Redesigning a minibinder for a DUF1508 protein

The target is a DUF1508 domain-containing protein from Micromonosporaceae, possibly just one domain of it: MIRFEARQDGSGRWRLVSRTRAGADVLAHEAGTPDLLPWRQAVEWLRRGGGEVEVVGTPVEHFHWVLHAADGTVVAESPAVHRDPAVCRIAFTNAERAARTVFGGLREPQASGGRLTRHPARLS

The starting design is a 64-residue minibinder: MRYRLIFKTKNPEKYYKIFKKKFKESGVKPKIIARRNKVSVRVSDKDYGFVMNYFKRMMILERQ

Predicted starting complex, target first:
């Protein structure tokens, strides 16, 4: 079950979560920068593609991915929970798929009467 | 896919110069950025293994 959660206080904080019977995994969240994009803009880069993904880490610590918009702006990140870069790359692909599931496939969703608001799946 | 590999050090200026020389000699031209307490190297899939293994060796040498 995929859920999208966004703060309603205008902070730009959001996360995309996969919930299973074993627990919850954060697939993606807002950038770790001070100036956050509105969550709709950030998630659109995950949904549509066209950004550049970067795997970040050290030899001894876990990896996370960072998604850049075309202009270089960081728009989304994962938690640093991946043991190696290959797992991190797969995790990014899973986050893309999850975003498409929640916000619609290859077509560009439009916010019309709240159908594509914070919780379009309404399963939580 | 791009990678940003991080080498943690109290002497980023020293390691910036060391890495720049090593990568030039090896024909690897990544973007190298020195920051407070770290040196970051951006590499492609092609050079990831070389740089990661080199960082592992250099971390061992720094501890000695």
């Amino acid at each position: 079950m995929i859920r999208f959660e966004a703060r309603q206080d205008g902070s730009g904080r959001w996360r995309l979560v996969s919930r299973t019977r074993a627990g919850a995994d954060v697939l993606a969240h807002e950038a770790g920068t001070p100036d956050l994009l509105p969550w709709r803009q950030a998630v659109e880069w995950l949904r549509r593609g066209g950004g550049e993904v970067e795997v970040v880490g050290t030899p001894v610590e876990h990896f996370h991915w960072v998604l850049h918009a075309a202009d270089g702006t960081v728009v989304a990140e994962s938690p640093a929970v991946h043991r190696d870069p290959a797992v991190c790359r797969i995790a990014f692909t899973n986050a893309e798929r999850a975003a498409r599931t929640v916000f619609g496939g290859l077509r560009e969703p439009q916010a019309s009467g709240g159908r594509l608001t914070r919780h379009p799946a309404r399963l939580s | 896919m791009r990678y940003r590999l991080i080498f943690k050090t109290k002497n980023p200026e020293k390691y910036y110069k060391i890495f720049k020389k090593k990568f030039k000699e090896s024909g690897v031209k990544p973007k190298i950025i020195a920051r407070r307490n770290k040196v970051s190297v951006r590499v492609s899939d092609k050079d990831y293994g070389f740089v990661m293994n080199y960082f592992k060796r250099m971390m061992i040498l720094e501890r000695q």

The site follows a target strand from Val53 to Thr58 into a loop bearing Pro59 and Val60, with Phe63 and the helix residues Pro85 and Arg89 nearby. The binder's first strand pairs with the target strand through backbone hydrogen bonds, while its second helix lies against the loop and target Pro85.

All structures and binding outcomes here are computed predictions, not measured results. Each computational trial makes one or more substitutions in the parent sequence, the best binder so far, and is compared with it.

What does K8P do to the binder's first strand, where Lys8 touches target Thr58 and forms a salt bridge with target Glu61? The variant ranks about the same and is not kept. The proline still meets Thr58, and binder Tyr3 gains a hydrogen bond to target Arg89. The lost salt bridge seems either minor or compensated.

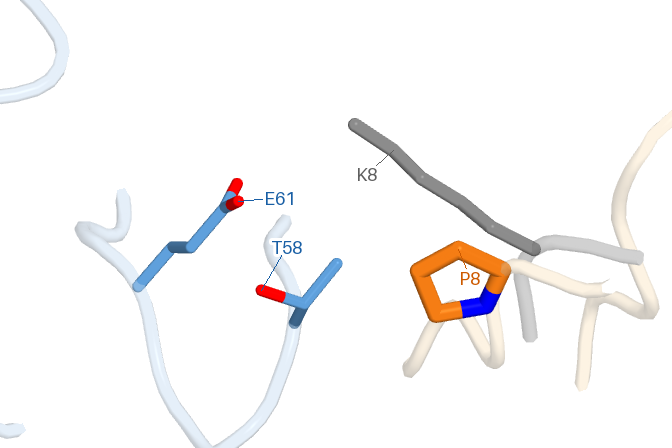
K8P beside target Thr58 and Glu61, with the old side chain in gray, the new one in orange and target residues in blue. The close-ups each come from a single predicted structure, whose polar contacts are dashed; only those that persist from model to model count as bonds in the text.

How does M1Y+Y3T+R4Y fare? Binder Met1 touches target Val53, Val55 and Arg89, binder Tyr3 meets target Val55 and Pro85, and binder Arg4 forms a salt bridge with target Glu54. The variant is predicted to bind worse and is dropped. It cannot be placed reliably on the target, and no single substitution can be blamed.

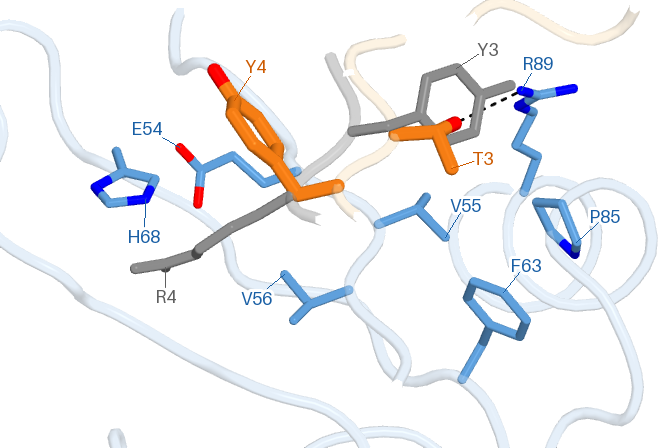
R4Y and Y3T near target Glu54, Val55, Val56, Pro85 and Arg89.

What about Y3H alone, which replaces the ring resting against target Val55 and Pro85? It ranks lower, so the tyrosine stays. The model settles on no dependable binding arrangement. A smaller, more polar ring may cover this nonpolar patch less well.

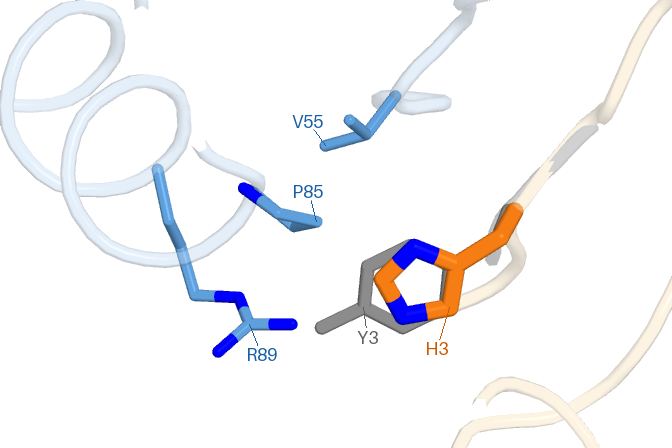
Y3H beside target Val55, Pro85 and Arg89.

What follows from R2L+I6G+K8R? Binder Arg2 and Lys8 form salt bridges with target Glu52 and Glu61, respectively, while binder Ile6 touches target Thr58 and makes a backbone hydrogen bond with target Gly57. Predicted affinity is lower, and the variant is set aside with its position uncertain. Glycine's flexibility could loosen the pairing strand, though its effect is not isolated.

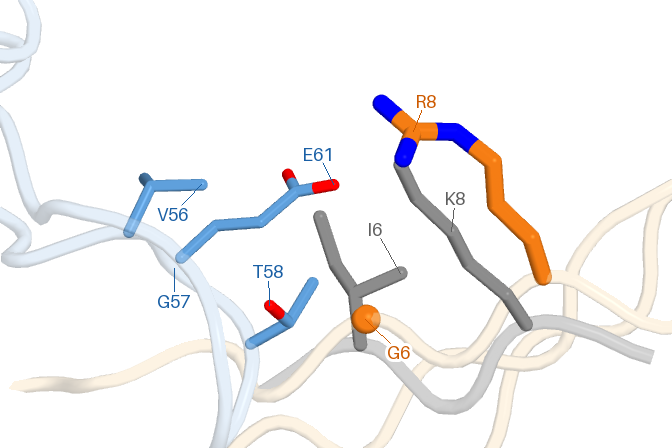
I6G and K8R overlaid on the parent's pose, near target Val56, Gly57, Thr58 and Glu61.

What happens when R4E reverses a charge? Binder Arg4 lies against target Glu54 and Val56, forms a salt bridge with the former, and bonds through its backbone to target Val55 and Gly57. The variant is expected to be a much weaker binder and is discarded. No trustworthy complex emerges, but replacing the attraction to Glu54 with repulsion is a likely cause.

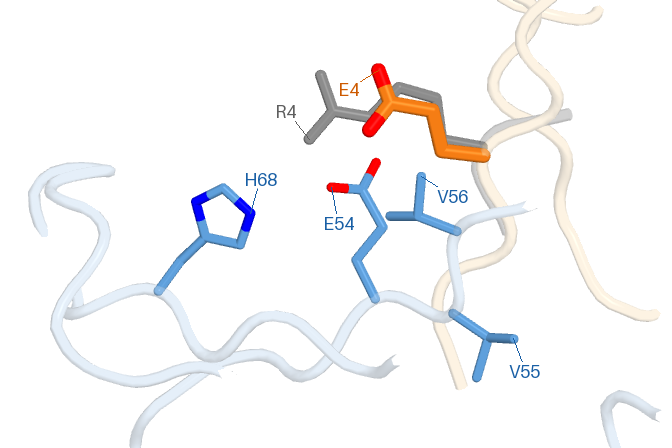
R4E overlaid on the parent's pose, near target Glu54, Val55, Val56 and His68.

How does R4Y+F55W+K56G compare, changing that same arginine along with two binder helix residues that touch target Pro59? It ranks far lower, and the parent sequence stands. Its contacts cannot be read with confidence. Tyrosine lacks the charge to pair with target Glu54, tryptophan adds bulk and glycine tends to destabilize helices, so any of the three could contribute.

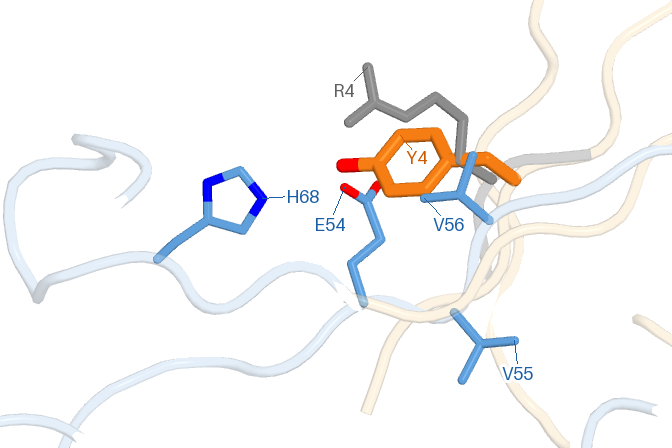
R4Y superimposed on the parent's pose, with target Glu54, Val55, Val56 and His68.

What does M59Y+E62Q do near the end of the second helix? Binder Met59 touches target Pro59 and Val60, while binder Glu62 has no lasting target contact. The modelled interface improves, and this becomes the parent sequence. The new tyrosine rests on Val60 alone, and binder Tyr3 loses contact with target Pro85. An aromatic ring may suit the nonpolar loop, but the contacts do not explain the gain, and the glutamine may share the credit.

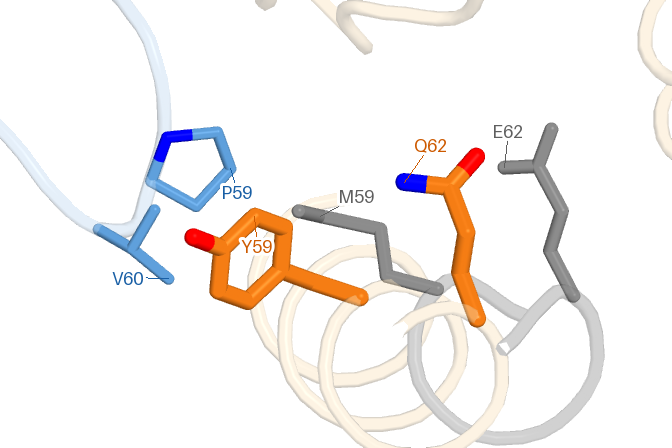
M59Y and E62Q with target Pro59 and Val60.

Where does Y3A+Y48F+Y59M land, replacing binder tyrosines that meet target Val55, Pro85 and Val60, respectively? It is predicted to bind worse and is not kept. Binder Ala3 only grazes target Glu54 and Val55, the phenylalanine keeps the Pro85 contact, and the methionine touches target Pro59 and Val60. Losing the ring at binder position 3, 59 or both is a plausible cause.

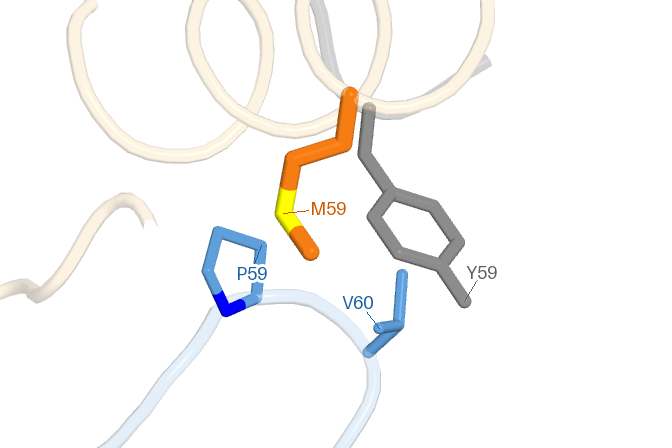
Y59M beside target Pro59 and Val60.

What comes of K8P+M52H? Binder Lys8 contacts target Thr58 and Glu61, and binder Met52 sits against target Pro59 and Phe63. Predicted affinity is essentially unchanged, so the parent sequence stays. The new proline touches target Thr58 and Pro59, and the histidine meets target Phe63 and Pro85. Binder Tyr3 regains Pro85 while binder Phe55 loses Pro59, so gains and losses may cancel.

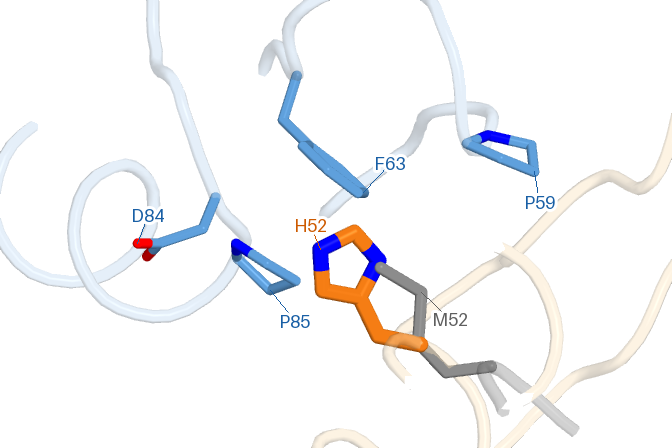
M52H among target Pro59, Phe63, Asp84 and Pro85.

How does the design respond to R2K+Y3R+Y59F? The three old side chains contact target Glu52, Val55 and Val60, in that order. The variant ranks far lower and is dropped, with no reliable placement on the target. One suspect is binder Arg3, which would bring a positive charge to a nonpolar patch near target Arg89, though the substitutions cannot be separated here.

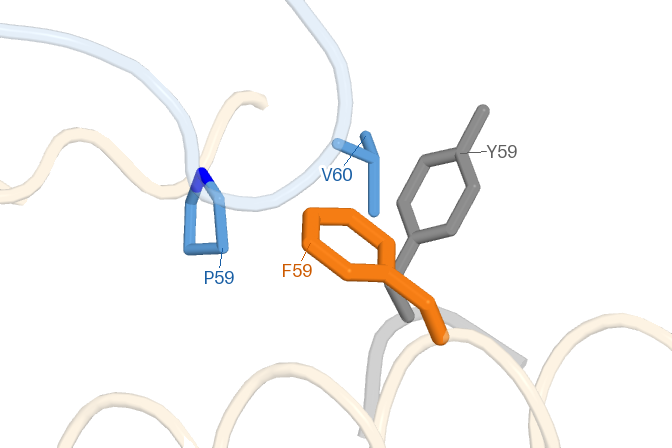
Y59F overlaid on the parent's pose, beside target Pro59 and Val60.

Does K14Y+N37G+R42I change anything? Of these binder residues, only Arg42, on the third strand, steadily contacts the target, through a salt bridge with Glu54. The ranking holds about level, and none is carried forward. The new residues make no steady target contacts, but salt bridges appear from binder Arg2 to target Glu54 and from binder Asp45 to target Arg89. Arg42 seems dispensable, perhaps because other arginines can serve the same glutamate.

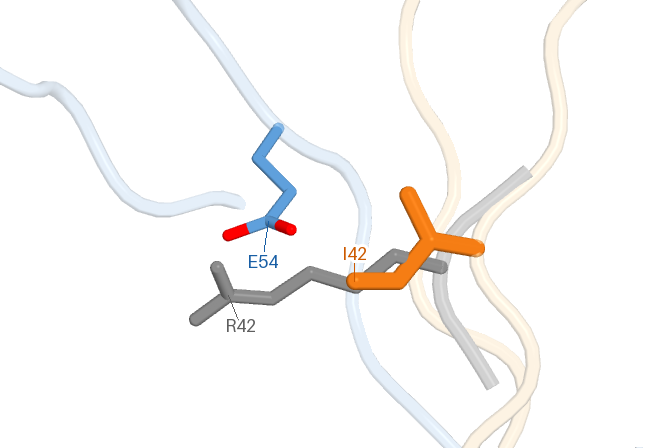
R42I beside target Glu54.

What is the effect of L5F+F55L+R63N? Binder Leu5, on the first strand, only brushes target Gly57 and Phe63. On the binder's second helix, Phe55 touches target Pro59 and Arg63 has no steady target partner. Predicted affinity is higher, and all three substitutions enter the parent sequence.

Binder Phe5 now presses against target Pro59 and Phe63, while binder Leu55 keeps the contact with Pro59. Binder Met52 leaves those two residues for target Pro85, and binder Lys56 reaches target Val60. The ring at position 5 probably fills space that leucine left open, although the gain belongs to the set.

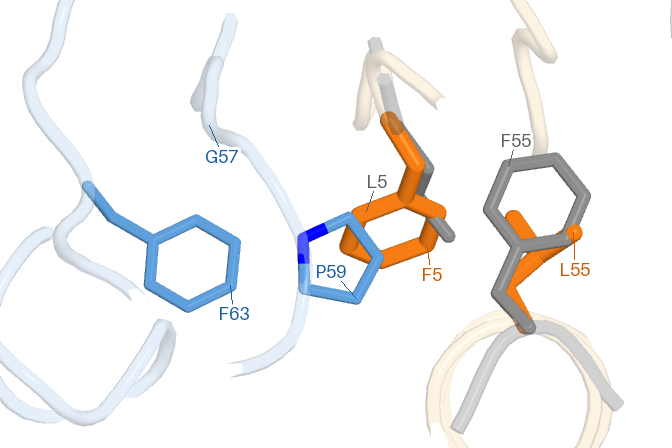
L5F and F55L around target Gly57, Pro59 and Phe63.

Does side-chain length matter in D45E, where binder Asp45 in the second helix now forms a salt bridge with target Arg89? The variant is predicted to bind about as well, and aspartate stays. Glutamate makes the same bridge, suggesting that the flexible arginine accommodates either length.

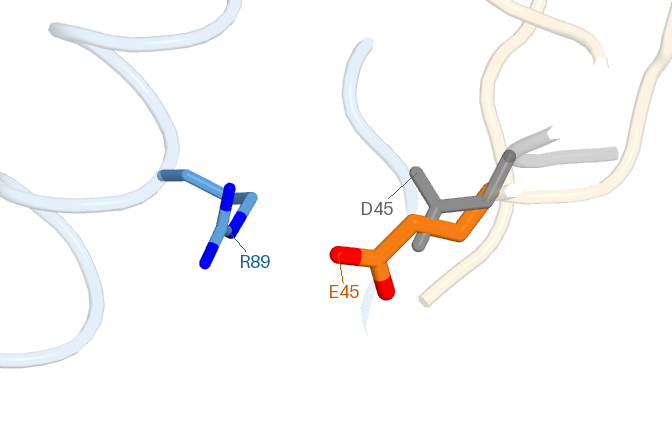
D45E beside target Arg89.

What if Y59H swaps the ring lying on target Val60? The modelled interface deteriorates sharply, and tyrosine is retained. The histidine finds no steady target contact, binder Phe5 and Leu55 both lose target Pro59, and binder Lys8 loses its bridge to target Glu61. New contacts from binder Ile6 and Leu61 apparently cannot compensate. A larger, less polar side chain may be needed to seat the helix on the loop.

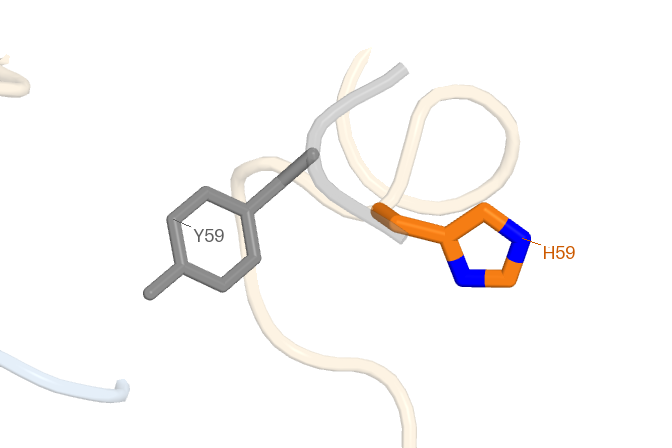
Y59H, with the parent binder overlaid on the variant's pose.

How does M52H fare alone, now that binder Met52 rests on target Pro85? The variant is expected to be a much stronger binder and becomes the parent sequence. The histidine touches target Pro59 and Pro85 and makes a hydrogen bond to the backbone of Pro59. Binder Tyr59 extends its contacts to target Thr58 and Pro59, and binder Arg2 adds a backbone bond to target Val53. Binder Phe5 and Lys56 lose Pro59, and binder Lys8 loses its salt bridge.

Histidine can both pack against prolines and donate a hydrogen bond to a carbonyl, which likely explains the gain. That bond is absent in the earlier K8P+M52H trial, so the benefit may depend on the surroundings created by L5F+F55L+R63N, or on avoiding proline at binder position 8.

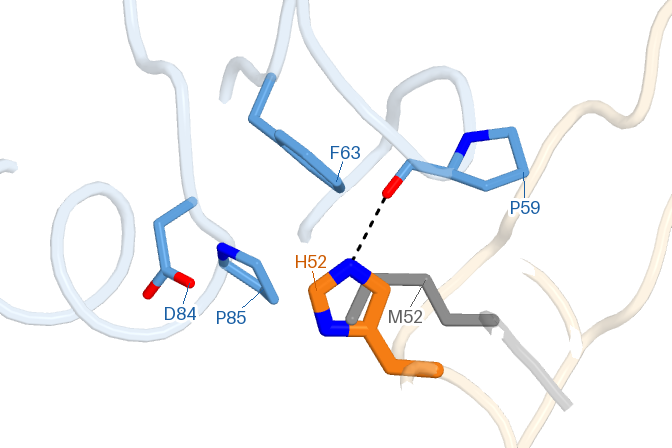
M52H with target Pro59, Phe63, Asp84 and Pro85.

What does trimming two helix side chains with L55A+Y59F do? Binder Leu55 touches target Pro59, and binder Tyr59 spans target Thr58, Pro59 and Val60. The variant ranks about level with the parent sequence and is not adopted. Alanine still reaches Pro59, and phenylalanine covers Pro59 and Val60. Neither the leucine's bulk nor the tyrosine's hydroxyl appears essential here.

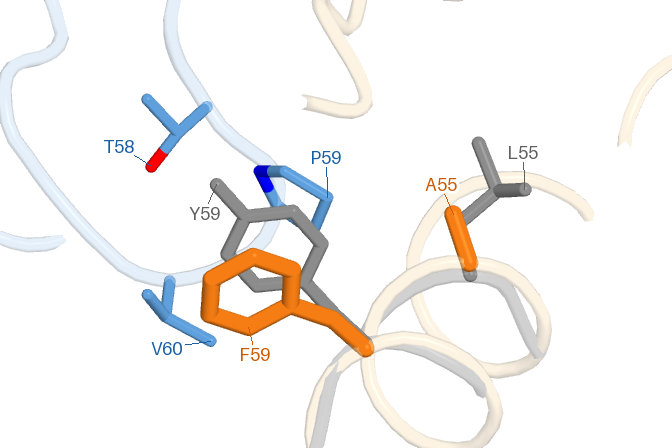
Y59F and L55A beside target Thr58, Pro59 and Val60.

What about R2V, given that binder Arg2 now holds target Val53 and Val55 only through backbone hydrogen bonds? Predicted affinity is lower, so arginine stays. Valine keeps both bonds and touches target Glu54, while binder Tyr59 loses target Thr58. These contacts do not clearly explain the drop, though a positive charge may help near the target's glutamates even without a steady salt bridge.

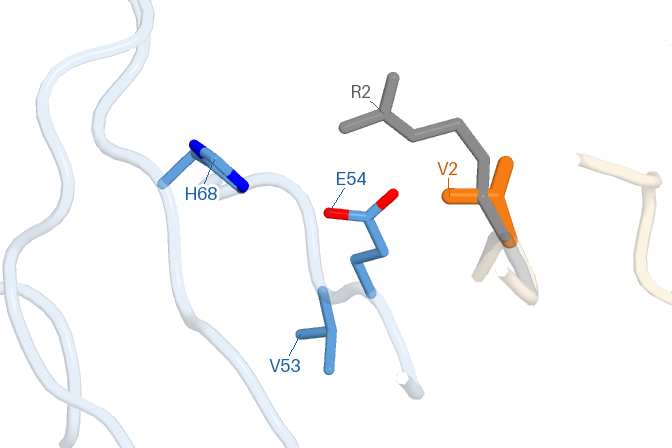
R2V near target Val53, Glu54 and His68.

The best design carries L5F+M52H+F55L+M59Y+E62Q+R63N, ranks far higher than the start and has a confidently predicted interface: MRYRFIFKTKNPEKYYKIFKKKFKESGVKPKIIARRNKVSVRVSDKDYGFVHNYLKRMYILQNQ

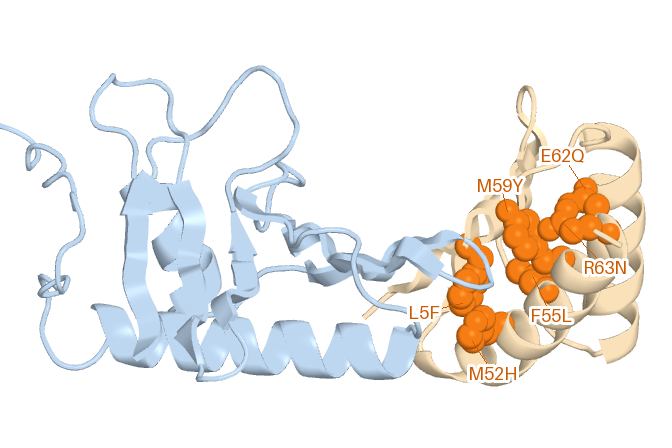
The final complex, with the target in pale blue, the binder in pale orange and side chains that differ from the start as orange spheres.

Against this target, the predictions favor a binder strand whose positions 2, 4 and 6 pair with the backbone of target Val53, Val55 and Gly57. They favor arginine at binder position 4, opposite target Glu54, and arginine over valine at position 2. Aromatic side chains suit the positions between, with binder Tyr3 on target Val55 and Pro85 and binder Phe5 on target Phe63, though Phe5 is never tested alone.

On the binder's helix, the predictions favor histidine at 52, placed to bond with the backbone of target Pro59, and tyrosine or apparently phenylalanine at 59, covering the target loop. Binder Tyr48 adds contact with target Pro85, either acidic residue at binder position 45 pairs with target Arg89, and a small nonpolar residue seems sufficient at binder position 55. The clearest things to avoid in the binder are a negative charge at 4 and histidine at 3 or 59. Glycine within the contacting strand or helix, and small or charged residues at 3, also look unfavorable, although that evidence comes only from combined substitutions.